An arginine, able to offer both a positive charge and a long flank to pack against, sits in a loop near the start of our target, a bacterial ERCC4 domain-containing protein.

The target sequence is: MMNEPVDMVTLVRDLPSRPRGRACIVLTHEYGGQKEWAAELGRQTRSEHIDLLELFTQEKTLGDKVVQFLVPKLFDFLESRSQAPVLIVSGMEFLKATWTGQSNAVKQFASRIQTWNKNPCLLFVLQYDKILATYDFGKRHQYTYIVDQRETLAP

The starting design is a helical minibinder of 87 residues: MSERVKSLVAEAEKLIREARRLAREAGDRRALRIVEEAARELEDIIEEVEEASESRREQAEEFAEYLLKDINSDLEKLIRELRRRLQ

Predicted starting complex, target first:
């Protein structure tokens, strides 16, 4: 159980040095502001930031394929999208909304976070999700996989 | 603990012993840190599998298998590098 606030700048800067545990989730509780928070974190850590909603609305070919972006395709896309050490991802809620008809899709997402050992390292900024918040990432793993934004130091 | 996970743990223990021996012989402090981190990871993996609830057991063992394969691959590469340096 974590009793101290998480320094997100330090966490993001540490990700590229890890051989494993190279993906992390930040759960947010406030409506709005996620994109701006993620962008500021990207600026302070010199990481690439993309907002998926903005990207899919700007690129028609991606927008036409929204229903095809299940969890495996999302991770393949992100792996191919960036050569930066860390890619910060916001604006996923519209994609998650398409997963509600998919059995265990959110748990599959957590599993991909748990097993990510590739480049770029990934940081997902998501609205609070009870399935993710209660997912058992294990008690003795040495890496942080999920953080509640309320328990972080400001970027 | 499944037989597959037990086999991977045994391999990891063997690789850690060999990598530690070679790193000490080479006087390579960076390699020693890598080996000791792998040893700590191995202990954490074993404990996580042993402590997993019945409902989580299959997931914990799949995750352990993934981690152990990755750790063993890393150790094999480190051992090859150390052997080249000691030639």
């Amino acid at each position: 159980m974590m009793n101290e606030p998480v320094d997100m700048v330090t966490l993001v800067r540490d990700l590229p040095s890890r051989p494993r545990g190279r993906a992390c989730i930040v759960l947010t509780h406030e409506y709005g502001g996620q994109k701006e928070w993620a962008a500021e974190l990207g600026r302070q850590t010199r990481s690439e930031h993309i907002d998926l909603l903005e990207l899919f609305t700007q690129e028609k070919t991606l927008g036409d394929k929204v229903v095809q972006f299940l969890v495996p395709k999302l991770f393949d896309f992100l792996e191919s999208r960036s050569q930066a050490p860390v890619l910060i991802v916001s604006g996923m809620e519209f994609l998650k909304a398409t997963w509600t008809g998919q059995s265990n899709a959110v748990k599959q997402f957590a599993s991909r976070i748990q097993t990510w050992n590739k480049n770029p390292c990934l940081l997902f900024v998501l609205q609070y999700d009870k399935i993710l918040a209660t997912y058992d990432f294990g008690k003795r793993h040495q890496y942080t996989y999920i953080v509640d934004q309320r328990e972080t130091l400001a970027p | 603990m499944s037989e597959r996970v037990k086999s991977l743990v045994a391999e990891a223990e063997k690789l850690i012993r060999e990598a530690r021996r070679l790193a000490r012989e080479a006087g390579d402090r960076r390699a020693l840190r890598i080996v000791e981190e792998a040893a700590r990871e191995l202990e954490d993996i074993i404990e996580e599998v042993e402590e997993a609830s019945e409902s989580r057991r299959e997931q914990a063992e799949e995750f352990a298998e993934y981690l152990l394969k990755d750790i063993n691959s890393d150790l094999e590469k480190l051992i090859r590098e150390l052997r080249r340096r000691l030639q």

Every structure and outcome here is a computer prediction, with nothing measured at the bench. Each trial mutates the incumbent, the best binder so far.

What happens if helix 3 takes three mutations, Gln59 to Tyr, Tyr66 to Phe and Asp70 to Arg? The starting design has no reliable placement on the target, so its contacts are unknown. Predicted affinity is lower, and the variant cannot be placed either.

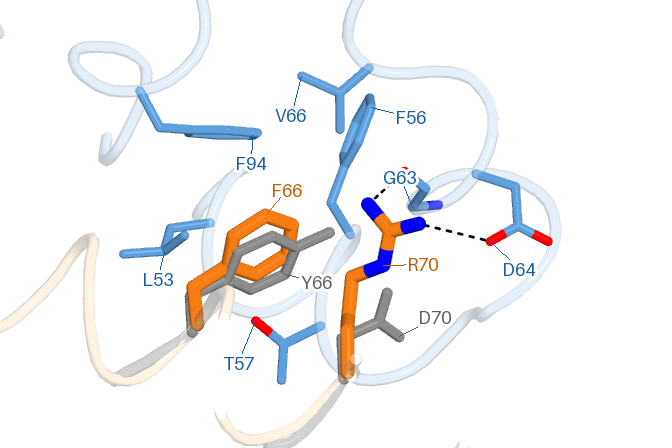
Tyr66 to Phe and Asp70 to Arg, overlaid near target Phe56, Asp64 and Phe94, with old side chains gray, new ones orange and target residues blue. Each close-up shows one of several predicted models, with close polar atoms joined by dashes; the text goes by what most predictions agree on, which may be fewer bonds.

Does it help to shorten an acid on helix 2, Glu41 to Asp? No, predicted affinity falls. The binder's position stays uncertain, leaving no contacts to explain why.

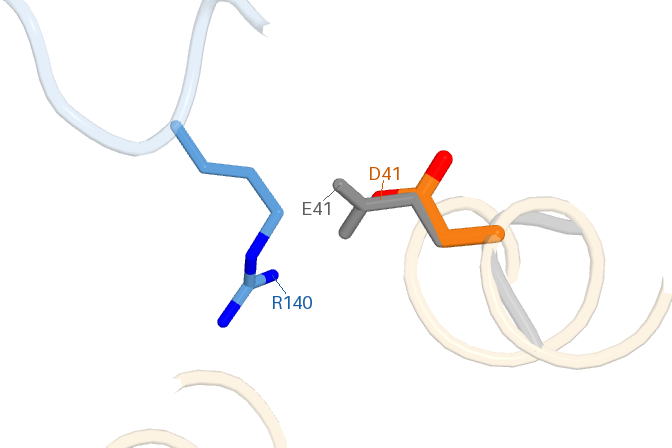
Glu41 to Asp, overlaid near target Arg140.

What about a large aromatic on helix 3, Gln59 to Trp? This also lowers predicted affinity. Neither side chain has an identifiable partner.

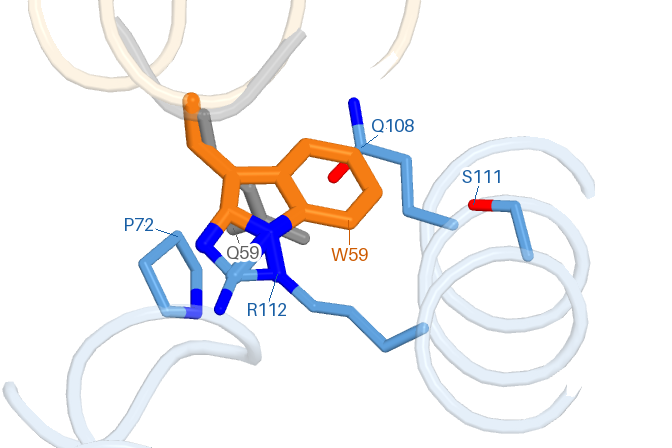
Gln59 to Trp, overlaid near target Pro72, Gln108 and Arg112.

Can an acid move one place along, through Asp70 to Val and Ile71 to Asp? The pair gives lower predicted affinity, again without a trustworthy structure to interpret.

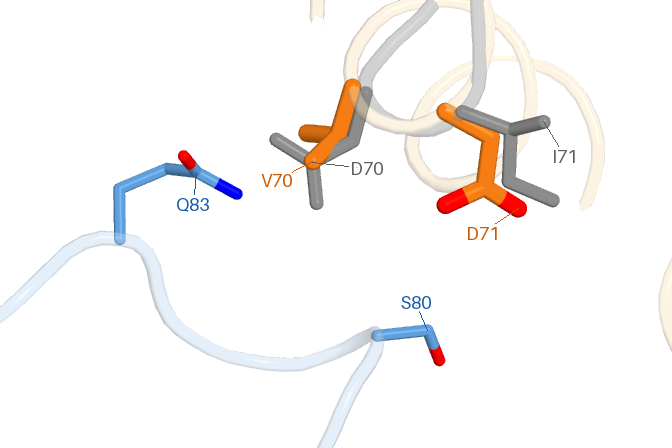
Asp70 to Val and Ile71 to Asp, overlaid near target Ser80 and Gln83.

How does helix 2 respond to Asp44 to Pro and Glu48 to Leu? Predicted affinity goes down. Proline may disturb the helix, but neither mutation is isolated and the contacts remain unknown.

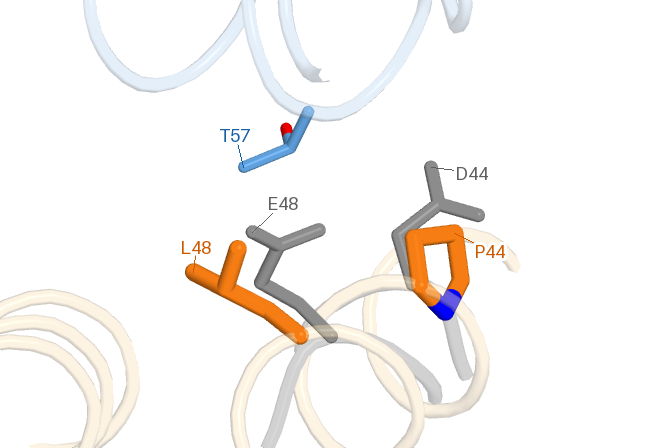
Asp44 to Pro and Glu48 to Leu, overlaid near target Thr57.

What if three side chains shrink, Glu41 to Ser, Phe63 to Ser and Ile71 to Val? Predicted affinity is lower, and no dependable binding mode appears. The starting design remains the incumbent.

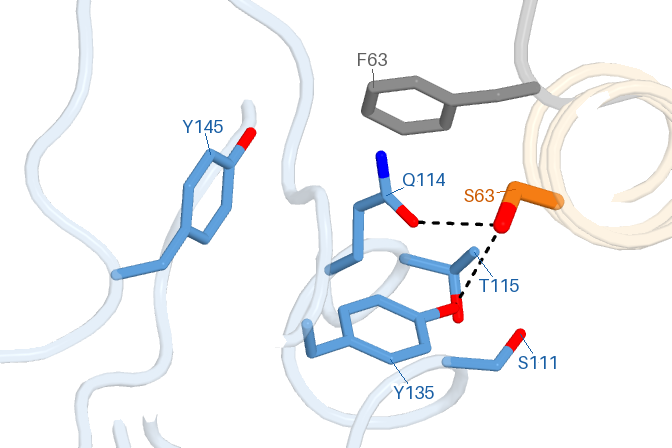
Phe63 to Ser, with target Gln114, Thr115 and Tyr135.

What comes of combining Glu41 to Asp, Ala60 to Lys and Phe63 to Val? Predicted affinity is higher, and this variant becomes the incumbent. It also has a well-defined position. Asp41 forms a salt bridge with target Arg20, and both hydrogen-bonds to and rests against target Tyr143. On helix 3, Lys60 pairs with target Asp136 and Val63 touches target Gln114. Since Asp41 alone fared worse, the gain probably needs one or both helix 3 mutations.

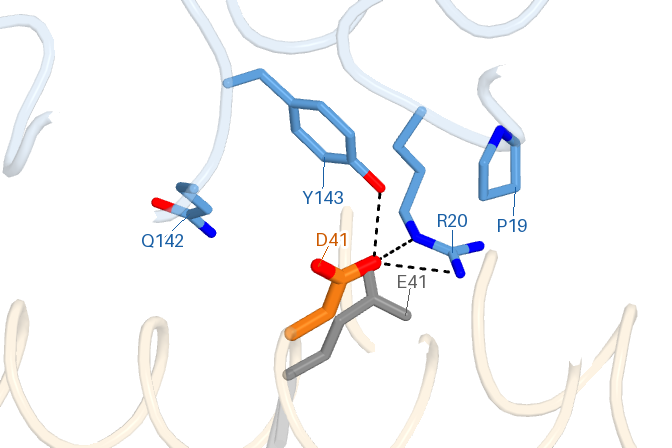
Glu41 to Asp, with target Pro19, Arg20, Gln142 and Tyr143.

How does the reversal Asp41 to Glu fare alongside Tyr66 to Lys? Asp41 engages target Arg20 and Tyr143, while Tyr66 lies against target Thr115. Predicted affinity rises, and both mutations are kept. Glu41 retains the salt bridge and packs along Arg20 but leaves Tyr143, and Lys66 still meets Thr115. Binder Glu48 also gains a hydrogen bond to the backbone of target Arg140. Either mutation could be responsible.

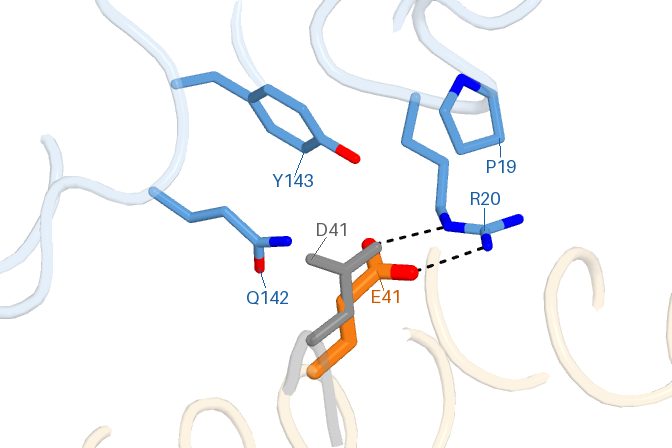
Asp41 to Glu, with target Arg20, Gln142 and Tyr143.

Is there room on helix 2 for Glu37 to Trp? The glutamate hydrogen-bonds to target Tyr143. With tryptophan, predicted affinity is higher, so it joins the incumbent. Trp37 keeps a hydrogen bond to Tyr143 and packs against both it and target Gln142. The indole probably suits this loop because it covers a broad surface while still offering a polar group.

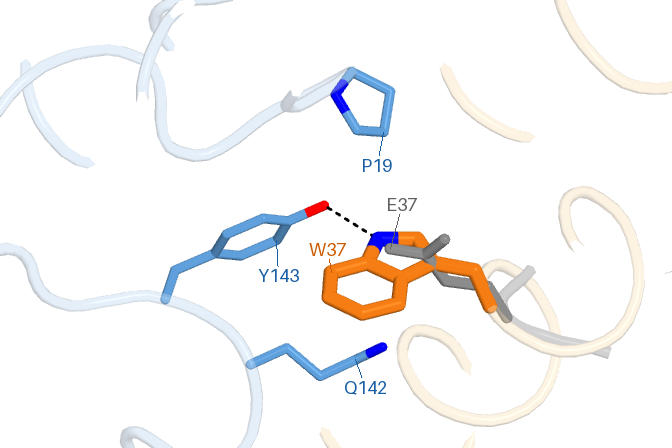
Glu37 to Trp, with target Pro19, Gln142 and Tyr143.

What follows from shortening two acids, Glu41 to Asp and Glu48 to Asp? Glu41 now contacts target Arg20, Gln142 and Tyr143. Glu48 touches target Gly138 and the Lys139 backbone, but sits near the like charge of target Asp136. Predicted affinity increases, and both mutations carry forward. Asp41 keeps the Arg20 salt bridge and hydrogen-bonds to Gln142 and Tyr143, while Asp48 retains only its closeness to Asp136. Binder Arg40 gains a hydrogen bond and packing with Gln142, and binder Asp44 bonds to the backbone of target His141. Together, the shorter acids may let helix 2 settle better against the loop.

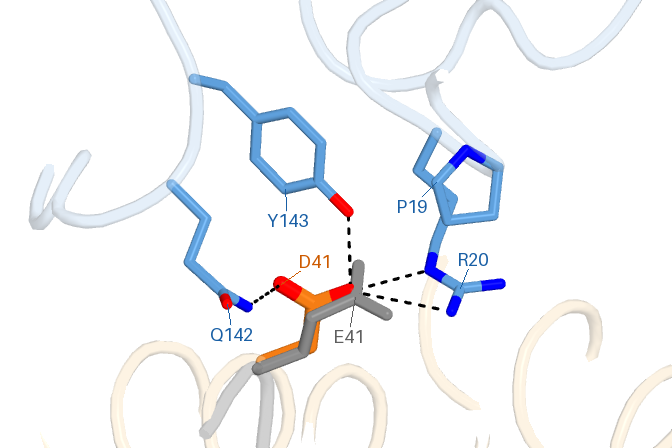
Glu41 to Asp, with target Arg20, Gln142 and Tyr143.

Does polarity matter in Asp44 to Leu? The aspartate rests against target His141 and hydrogen-bonds to its side chain and backbone. Predicted affinity is about the same, so Asp44 stays. Leucine packs against target Arg140 and His141, and binder Glu47 switches its salt bridge from target Lys139 to Arg140. The added packing may offset the lost hydrogen bonds.

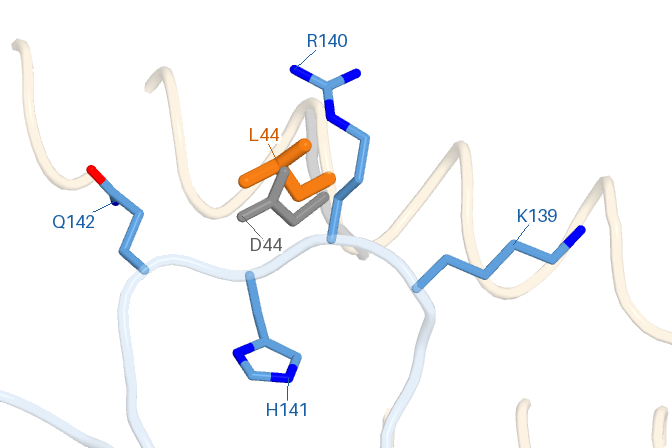
Asp44 to Leu, with target Lys139, Arg140 and His141.

And Asp44 to Thr, at that same contact with target His141? Predicted affinity hardly moves, and the incumbent holds. Threonine leans on target Lys139, which gains a salt bridge from binder Glu51. This stretch of loop seems to accept several arrangements.

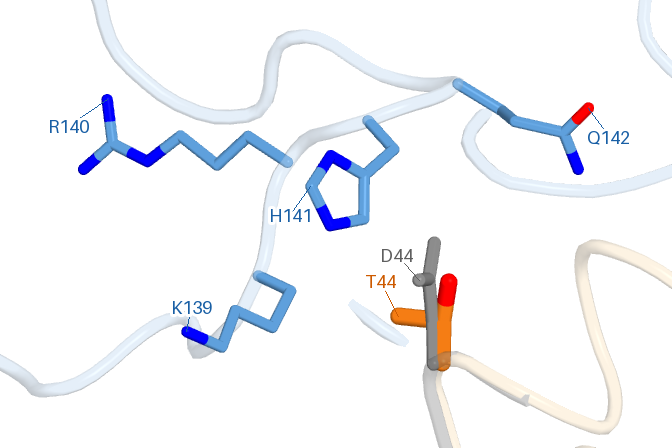
Asp44 to Thr, with target Lys139, Arg140 and His141.

What is the effect of Trp37 to Glu with Leu67 to Arg? Trp37 now spreads over target Arg18, Pro19, Gln142 and Tyr143, and Leu67 on helix 3 lies against target Arg20 and Thr115. Predicted affinity is far lower, and the binder can no longer be placed reliably. Losing the indole and putting a positive charge beside Arg20 could both contribute.

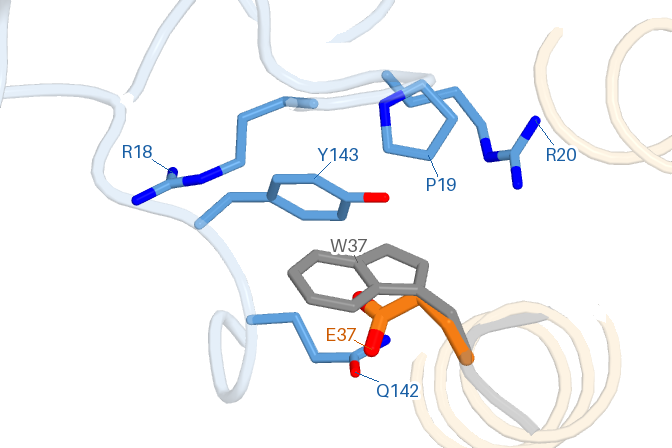
Trp37 to Glu, overlaid near target Arg18, Pro19, Gln142 and Tyr143.

How do Asp41 to Tyr and Asp44 to Asn fare together? Asp41 holds target Arg20, Gln142 and Tyr143, and Asp44 holds target His141. Predicted affinity drops steeply, leaving no credible placement. Position 44 has already tolerated neutral residues, so the likelier cause is a bulky ring replacing the acid that pairs with Arg20.

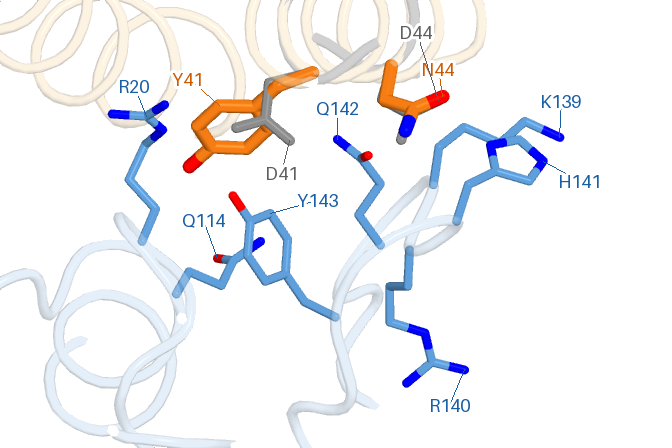
Asp41 to Tyr and Asp44 to Asn, overlaid near target Arg20, His141 and Tyr143.

What if glutamates line helix 2, through Trp37 to Glu, Arg40 to Glu and Asp41 to Glu? All three current residues contact target Gln142, and Trp37 and Asp41 also meet target Tyr143. The result is lower predicted affinity. Glu37 only grazes Gln142, Glu40 still hydrogen-bonds to it, and Glu41 keeps target Arg20 and Tyr143. Binder Glu47 loses its salt bridge to target Lys139. The missing tryptophan packing is a plausible cause, though it is not isolated.

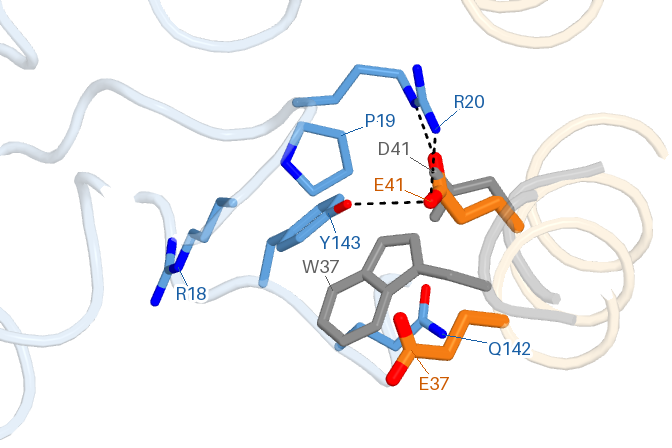
Trp37 to Glu and Asp41 to Glu, with target Arg20, Gln142 and Tyr143.

Where do Trp37 to Asp, Asp41 to Glu and Leu67 to Met lead? Trp37 and Asp41 span the target loops carrying Arg20 and Tyr143, while Leu67 touches target Arg20 and Thr115. Predicted affinity is much lower. Asp37 keeps only a backbone hydrogen bond to target Gln142, and Met67 shifts to target Gln114. Binder Arg40 loses Gln142, and binder Asp44 loses its bond to the target His141 backbone. Glu41 preserves the Arg20 salt bridge, which apparently cannot make up for these losses.

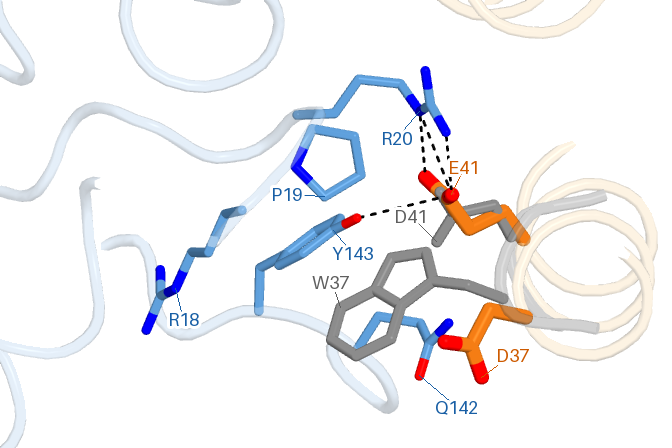
Trp37 to Asp and Asp41 to Glu, with target Arg20, Gln142 and Tyr143.

What does removing a charge with Lys66 to Met do? The lysine rests on target Thr115. Predicted affinity is essentially unchanged, and Lys66 stays. Methionine makes the same contact, although binder Asp44 loses its bond to the target His141 backbone. The charge at position 66 appears dispensable.

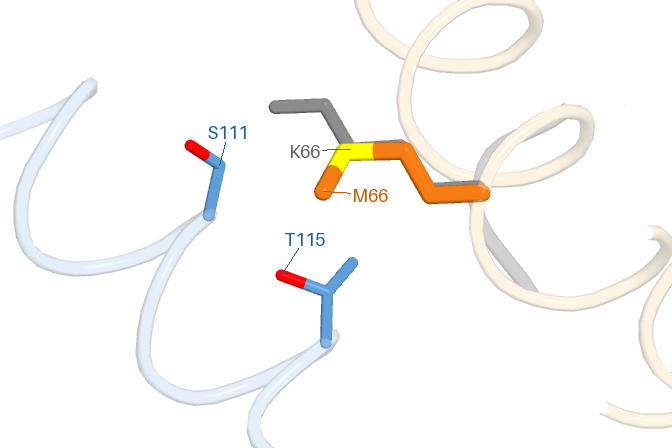
Lys66 to Met, with target Ser111 and Thr115.

How about swapping acid for amide, Glu47 to Gln? The glutamate forms a salt bridge with target Lys139. Predicted affinity stays about level, and the incumbent is retained. Glutamine finds no lasting partner, suggesting that this salt bridge adds little.

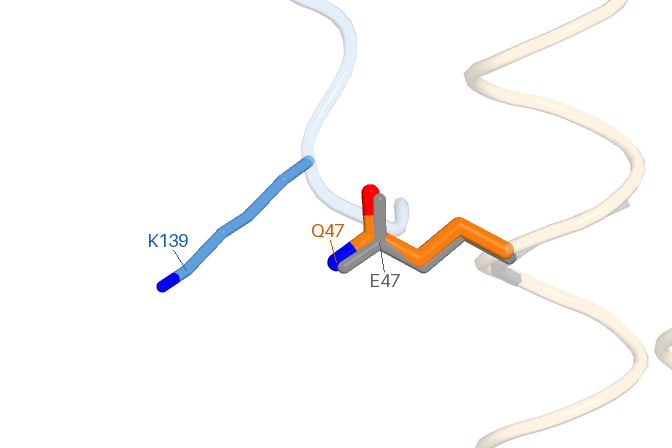
Glu47 to Gln, with target Lys139.

The best design overall carries Glu37 to Trp, Glu41 to Asp, Glu48 to Asp, Ala60 to Lys, Phe63 to Val and Tyr66 to Lys. Its predicted affinity is far higher than the starting design's, and its interface is modelled with confidence.

Its sequence is: MSERVKSLVAEAEKLIREARRLAREAGDRRALRIVEWAARDLEDIIEDVEEASESRREQKEEVAEKLLKDINSDLEKLIRELRRRLQ

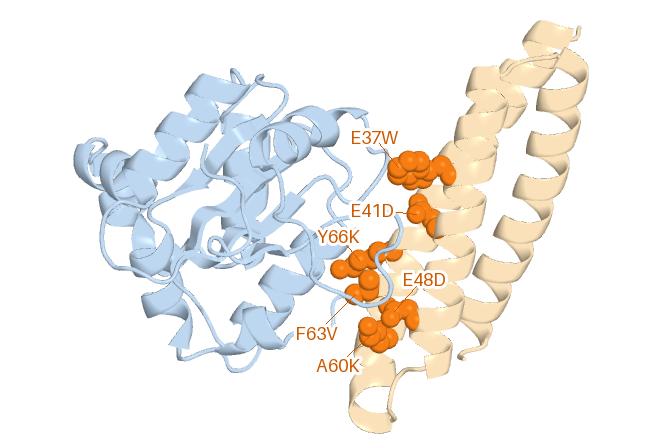
The final complex, with the target pale blue, the binder pale orange and side chains that differ from the start as orange spheres.

The predictions favor a binder that surrounds target Arg20 and covers the neighboring Gln142 and Tyr143. On helix 2, that means tryptophan at 37, the only gain traced to a single mutation, and an acid at 41, whose preferred length seems to depend on accompanying changes. On helix 3, binder Asp70 and Asp74 pair with Arg20 while Leu67 and Ile71 pack against it. Lysine at 60 facing target Asp136 and valine at 63 facing target Gln114 extend the interface, though their separate contributions are unknown.

Binder positions 44, 47 and 66 are more forgiving, each giving up its charge with little predicted effect. Combined mutations suggest avoiding an acid in place of Trp37, a bulky neutral residue at 41, a positive charge at 67 and proline within helix 2.